# Designing a minibinder against thiosulfate sulfurtransferase

The target is a thiosulfate sulfurtransferase from Pseudomonadota.

Target sequence: MKDAVADPHIVKLDVRDVDEWIAESSSPYGKDFCPRKGRIPGSVWLEWYRMMKPTPTGQMFKSPAEILAECATVGIRRDTPVVVFCFKGARASNTFVALEEAGIRDVRLYLGSWNEWSRDPSLPIDEGLPY

Starting binder sequence: QEEKFKPQRIPGGDFDLPFPITKRTLIKLAKMAYENGSAEMILDLMFNFKNEPELYEILSEIYLKAIEKQ

The two are predicted to dock like this:
């Protein structure tokens, strides 16, 4: 993950909820669950829900075209290298599948995610509001 | 074009893959979990596909390699 942060050609895709993205909460398990609140530097944001749609039988992935349209809003194309993360990897793994099935060619996971990154005080973070 | 396989849901599990997935994508996901050091995630994937003998066997091989590194 450190190498991805240093490389501007790799999109760091944060799929956490809005309260985590805006540094209001450190986790889905409590506002102060992790020692730090914020973002991995250079990240772009798509909530993992953006890949899915409700159906009578439950949540399903959007079509490949719809998923690519969502990705395009943050500058991701089929050939864009992407590293996906969330809090501890569960939401990010769902998004990984969505992007792979939609045809994005170079998708990777950072399963350590915010839970790991936030706990190492030597690692940089962006704090406060992202706007 | 590619055949998709529906996972079984894990009751109360942390990882939930409720959607049909191709064999190709499943193997990539399991290898990502291996590279990230998450044997637990590979075990969850094995449970998701316990009724698909070919997929289960491939996942179990990746899982065994993952726990050998621990």
């Amino acid at each position: 993950m450190k190498d991805a942060v240093a490389d501007p050609h790799i999109v760091k895709l944060d799929v956490r909820d809005v309260d985590e993205w805006i540094a209001e909460s450190s986790s889905p398990y409590g506002k102060d669950f992790c020692p730090r609140k914020g973002r991995i530097p250079g990240s772009v944001w798509l909530e993992w829900y953006r890949m899915m749609k409700p159906t009578p039988t439950g949540q399903m992935f959007k079509s490949p075209a719809e998923i690519l349209a969502e990705c395009a809003t943050v500058g991701i194309r089929r050939d864009t290298p992407v590293v996906v993360f969330c809090f501890k990897g569960a939401r990010a793994s769902n998004t990984f599948v969505a992007l792979e099935e939609a045809g994005i060619r170079d998708v990777r996971l950072y399963l350590g995610s915010w839970n790991e990154w936030s706990r190492d005080p030597s690692l940089p973070i962006d704090e406060g509001l992202p706007y | 074009q590619e055949e998709k396989f529906k996972p079984q849901r894990i009751p109360g599990g942390d990882f939930d893959l409720p959607f049909p997935i191709t064999k190709r994508t499943l193997i990539k996901l399991a290898k990502m979990a291996y590279e990230n050091g998450s044997a637990e995630m590979i075990l969850d994937l094995m449970f998701n596909f316990k009724n698909e003998p070919e997929l289960y066997e491939i996942l179990s091989e990746i899982y065994l390699k993952a726990i050998e590194k621990q």

Every structure here, and every gain or loss in binding, is computed rather than measured.

## Trial 1: K28->I

If the binder's K28->I change were made, binding would probably be badly compromised relative to the starting design, our first reference. K28, on helix 1, lies against the target's F96 and forms a salt bridge with its E100. Isoleucine cannot supply that charge, a likely cause, though the variant cannot be placed reliably. The reference stays.

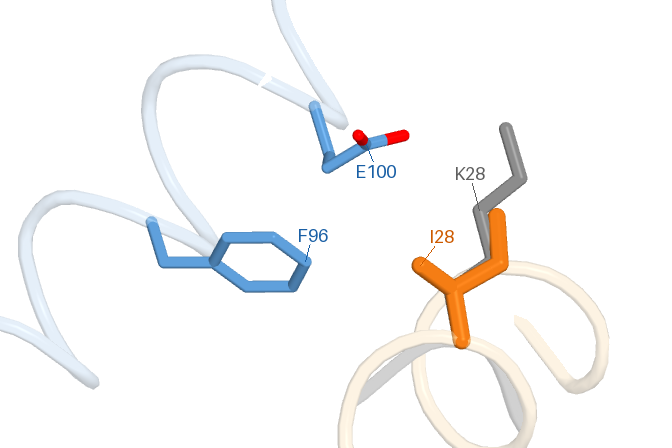
K28->I beside target F96 and E100, with the old side chain gray, the new one orange and target residues blue. Here and below, any dashes link polar atoms that lie close in one sampled model; the description keeps to bonds found in a majority of the models.

## Trial 2: F19->D and R24->I

For predicted binding, F19->D with R24->I is highly detrimental. The binder's loop residue F19 nestles against target M52, Q59, M60 and F61, while R24 on helix 1 pairs with target E100. No dependable pose emerges, and either putting a carboxylate on that largely greasy patch or removing the positive charge could be responsible. Neither change is kept.

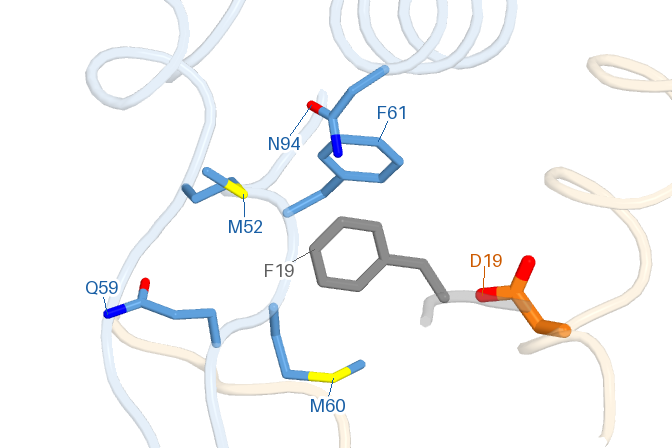
F19->D, laid onto the reference pose, near target M52, Q59, M60 and F61.

## Trial 3: I21->M and M32->Y

Per the model, I21->M with M32->Y probably boosts affinity. In the binder's loop, M21 keeps isoleucine's contact with target V97; on helix 1, Y32 covers target F96, R108 and L109, as methionine did. Binder F15 and L29 gain contacts with target A90 and S93 respectively, although binder N36 loses its hydrogen bonds. Better nonpolar packing may explain the net gain, and the pair enters the reference.

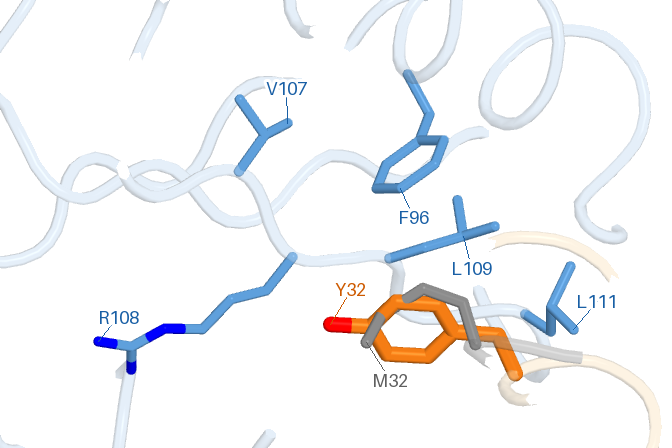
M32->Y against target F96, R108 and L109.

## Trial 4: D16->Q, T22->S and Y32->E

When D16->Q, T22->S and Y32->E are applied, binding should strengthen. Binder position 16, a loop residue previously without a steady partner, makes a backbone hydrogen bond to target N94. S22 preserves threonine's hydrogen bonds to target E101. E32 retains tyrosine's neighbors and adds a hydrogen bond to the target's L109 backbone, while binder N36 recovers its bonds to the L109 and L111 backbone. Satisfying these polar groups plausibly helps, but the credit cannot be divided. All three carry forward.

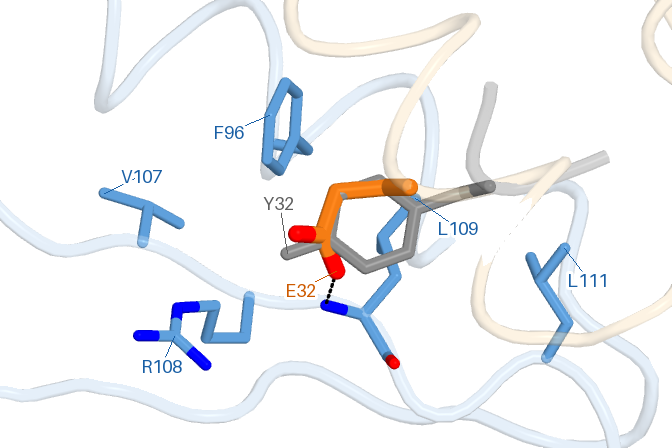
Y32->E beside target F96, R108, L109 and L111.

## Trial 5: N48->Q

N48->Q makes predicted binding stronger. Neither amide, on the binder's helix 2, touches the target consistently. Binder F15 gains contact with target G89 and binder L17 leaves target N94, but these shifts hardly explain the result. Q48 joins the reference.

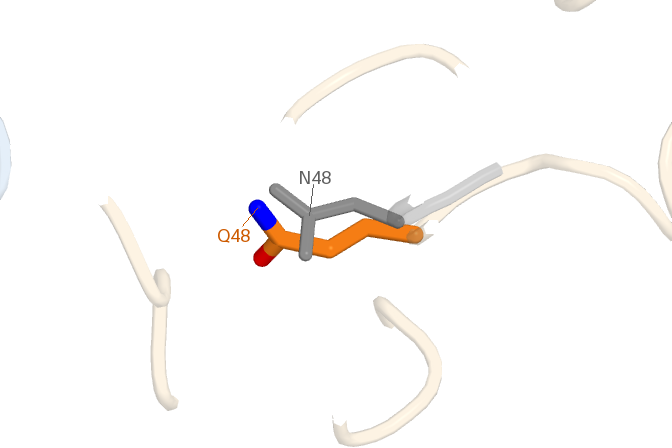
N48->Q, with no target residue close enough to draw.

## Trial 6: K4->H, F19->I and S22->K

If K4->H, F19->I and S22->K were made, binding would probably suffer greatly. Two binder links to target E101 disappear: the K4 salt bridge and the serine's side-chain hydrogen bond. I19 only grazes the target patch that phenylalanine covered, and the pose shifts. Any of these losses could matter, and the reference stands.

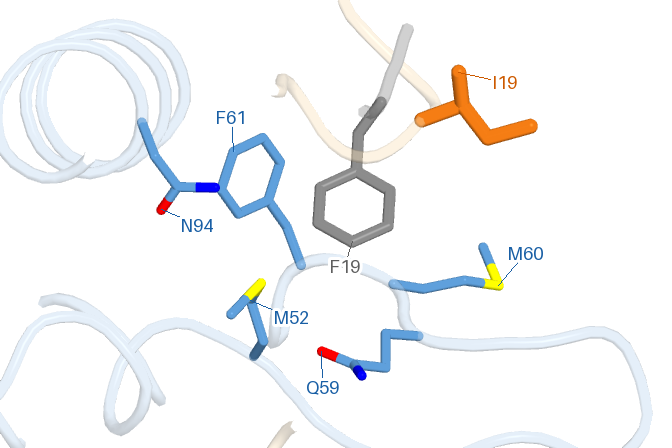
F19->I facing target M52, Q59, M60 and F61.

## Trial 7: L17->Y and T25->N

As far as modelled binding goes, L17->Y with T25->N is very damaging. The binder's Y17 adds a hydrogen bond to target S93, which leucine simply touched. On helix 1, N25 still bonds to target E101 but loses threonine's contact with V97, perhaps for want of a methyl group. The binder shifts, breaking its K4 salt bridge, and both changes are dropped.

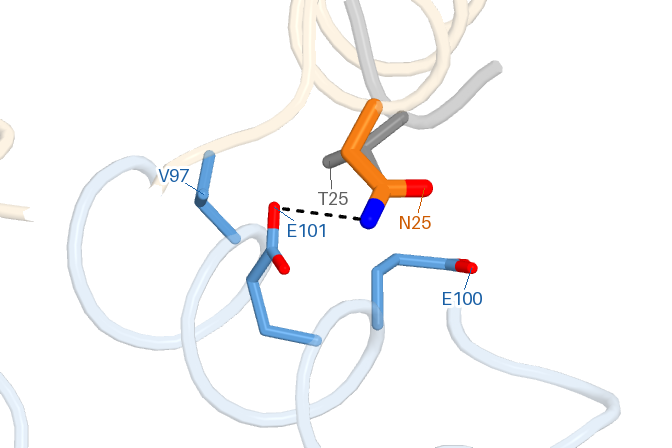
T25->N near target V97, E100 and E101.

## Trial 8: K4->N, R24->N and E32->Q

Per the model, K4->N, R24->N and E32->Q together probably lower affinity sharply. Binder Q32 reproduces glutamate's contacts, but the asparagines forfeit the salt bridges to target E101 and E100. The pose moves, drawing binder F19 off target M52 and Q59. Lost charge pairing looks the likelier cause. The reference is retained.

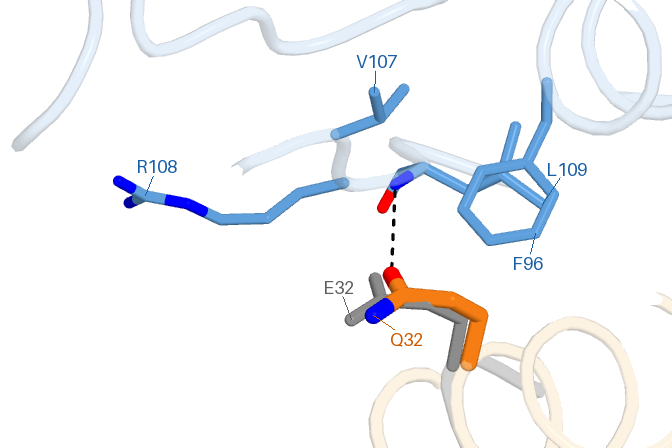
E32->Q beside target F96, R108 and L109.

## Trial 9: T25->Y, L29->M and E32->Y

When T25->Y, L29->M and E32->Y are applied, binding should weaken drastically. All three lie on the binder's helix 1, where T25 fits against target V97, E100 and E101, and L29 and E32 meet target F96. Tyrosine was accommodated at 32 earlier, so I suspect crowding at 25, but there is no trustworthy pose to check. None is kept.

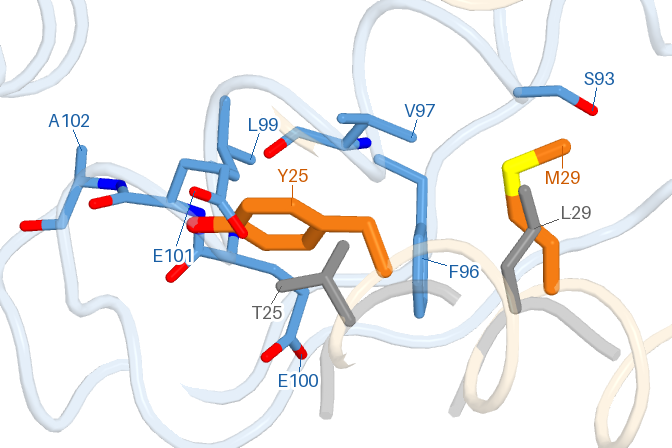
T25->Y and L29->M, laid onto the reference pose, near target F96, V97, E100 and E101.

## Trial 10: L17->M and R24->Y

L17->M with R24->Y makes predicted binding much weaker. Binder residue 17 trades target S93 for V97, and Y24 offers nothing in place of arginine's salt bridge to target E100. The binder shifts and its K4 bridge goes too, suggesting again that these charges help position it. The reference stays.

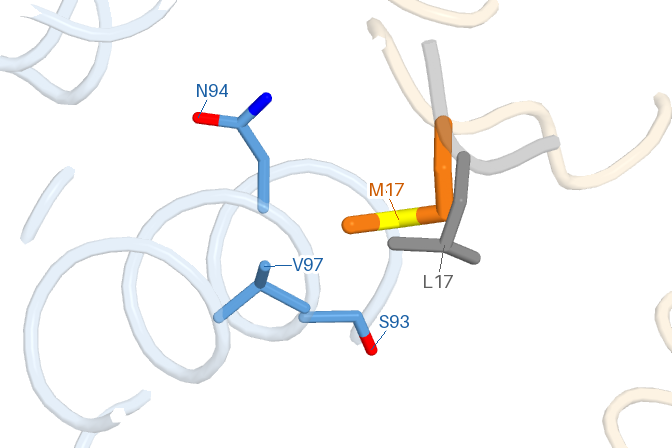
L17->M near target S93, N94 and V97.

## Trial 11: D14->W and F15->Q

If D14->W and F15->Q were made, binding would probably be severely impaired. In the binder's loop, W14 reaches target S93, whereas aspartate only brushed K88 and A90. Q15 gives up phenylalanine's contact with target G89. Relocating the aromatic bulk may be what moves the pose, costing binder K4 its bridge and F19 part of its patch. Both are discarded.

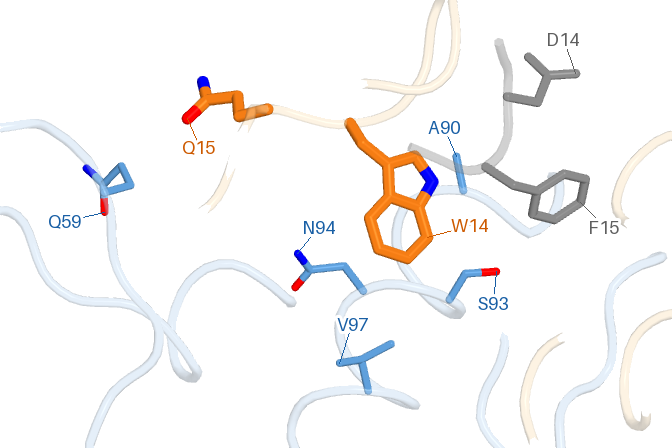
F15->Q and D14->W, with the old binder laid onto the new pose, near target Q59, A90 and S93.

## Trial 12: L29->F

For predicted binding, L29->F is strongly detrimental. The binder's leucine touches target F96; the ring also reaches S93 and L109, while binder F15 moves from target G89 to S93. The added contacts do not explain the loss, though the ring may be too bulky to settle comfortably. Leucine stays.

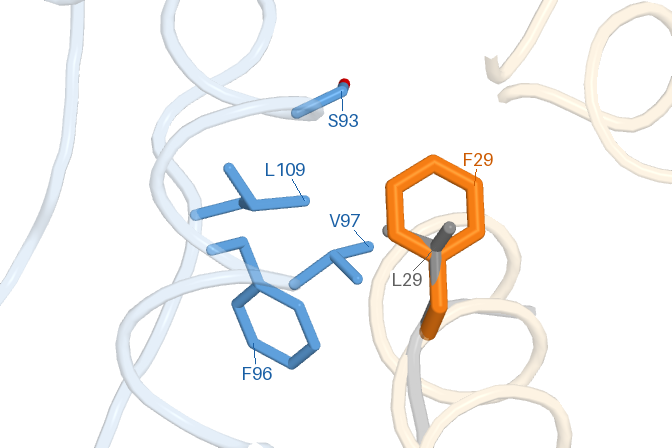
L29->F among target S93, F96 and L109.

## Trial 13: K28->D and A33->E

Per the model, K28->D with A33->E probably cuts affinity substantially. The binder's D28 still touches target F96 but sets a negative charge beside E100, presumably turning attraction into repulsion. Further along helix 1, E33 leans on target L111, which alanine scarcely reached. Neither carries forward.

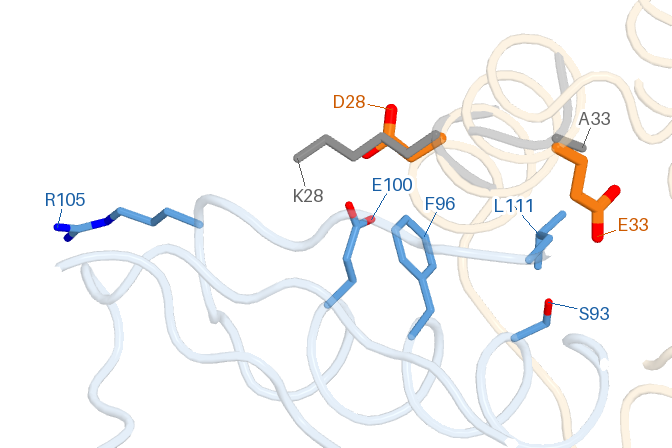
K28->D and A33->E near target F96, E100 and L111.

## Trial 14: K28->W

When K28->W is applied, binding should weaken greatly. Tryptophan might seem a good partner for target F96, yet no convincing pose results. Like isoleucine and aspartate, it cannot replace the binder lysine's salt bridge to target E100, which points to a need for positive charge. Lysine remains.

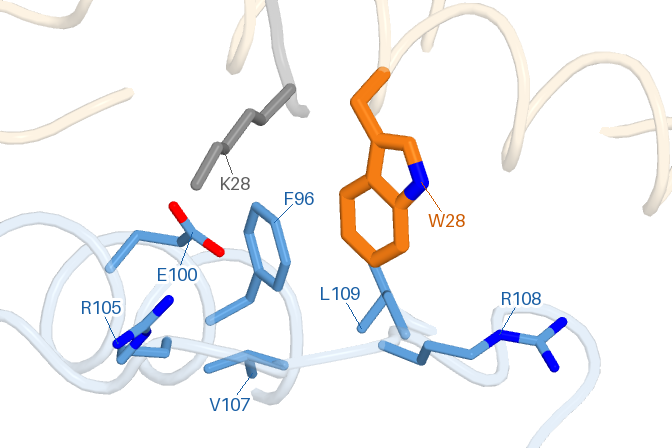
K28->W near target F96 and E100.

## Trial 15: F19->N and E32->D

F19->N with E32->D makes predicted binding far weaker. The complex is too uncertain to read contacts from. The binder's N19 lacks a ring to cover the target's M52 to F61 patch, and the shorter D32 might not reach the target's L109 backbone. The reference holds.

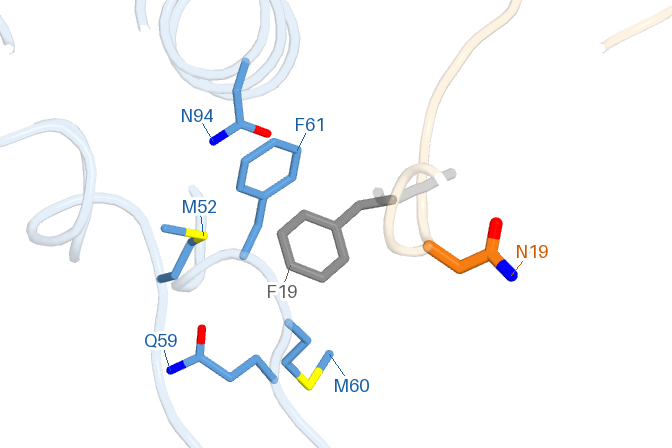
F19->N, laid onto the reference pose, near target M52, Q59, M60 and F61.

## Trial 16: S38->T

If S38->T were made, binding would probably be heavily compromised. S38, in a binder loop, only skims target L111; threonine makes no steady contact, and the binder adopts a different pose. So marginal a contact hardly explains this, though branching might disturb the loop. Serine is kept.

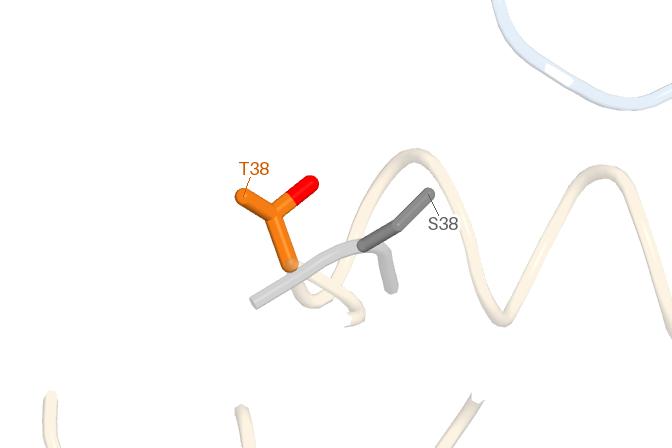
S38->T, with the old binder laid onto the new pose and no target residue close enough to draw.

## What this target wants

The best design is the reference from trial 5, carrying D16->Q, I21->M, T22->S, M32->E and N48->Q. It has a confidently modelled interface and is predicted to bind far better than the start.

Final binder sequence: QEEKFKPQRIPGGDFQLPFPMSKRTLIKLAKEAYENGSAEMILDLMFQFKNEPELYEILSEIYLKAIEKQ

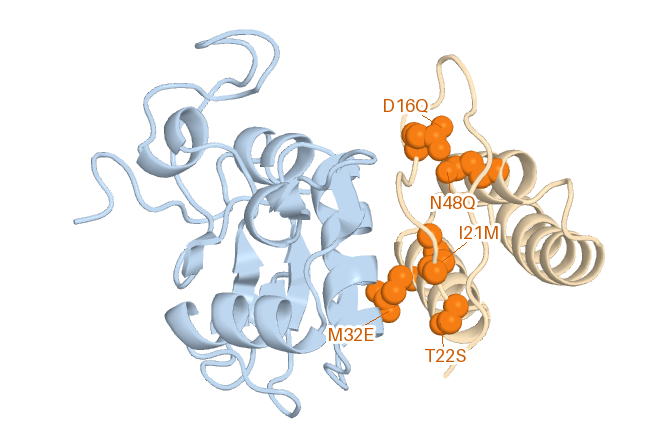
The final complex, with the target pale blue, the binder pale orange and side chains that differ from the start as orange spheres.

The predictions favor a binder that surrounds the target's E100 and E101 with complementary groups: positive charges at 4, 24 and 28, and small hydroxyl side chains at 22 and 25. They also favor nonpolar cover, with binder F19 on the target's M52, Q59, M60 and F61 patch, F15 at G89, L17 at S93, M21 on V97, L29 on F96 and M41 on L111. Binder E32 and N36 complete the interface with hydrogen bonds to the target's backbone at L109 and L111.

Single changes give the clearest computed warnings: avoid hydrophobic replacements for the binder's K28, phenylalanine at 29 and threonine at 38. Losing K4, F19 or R24 also looks costly, although those were only changed in combination. Extra contacts alone do not ensure better predicted binding.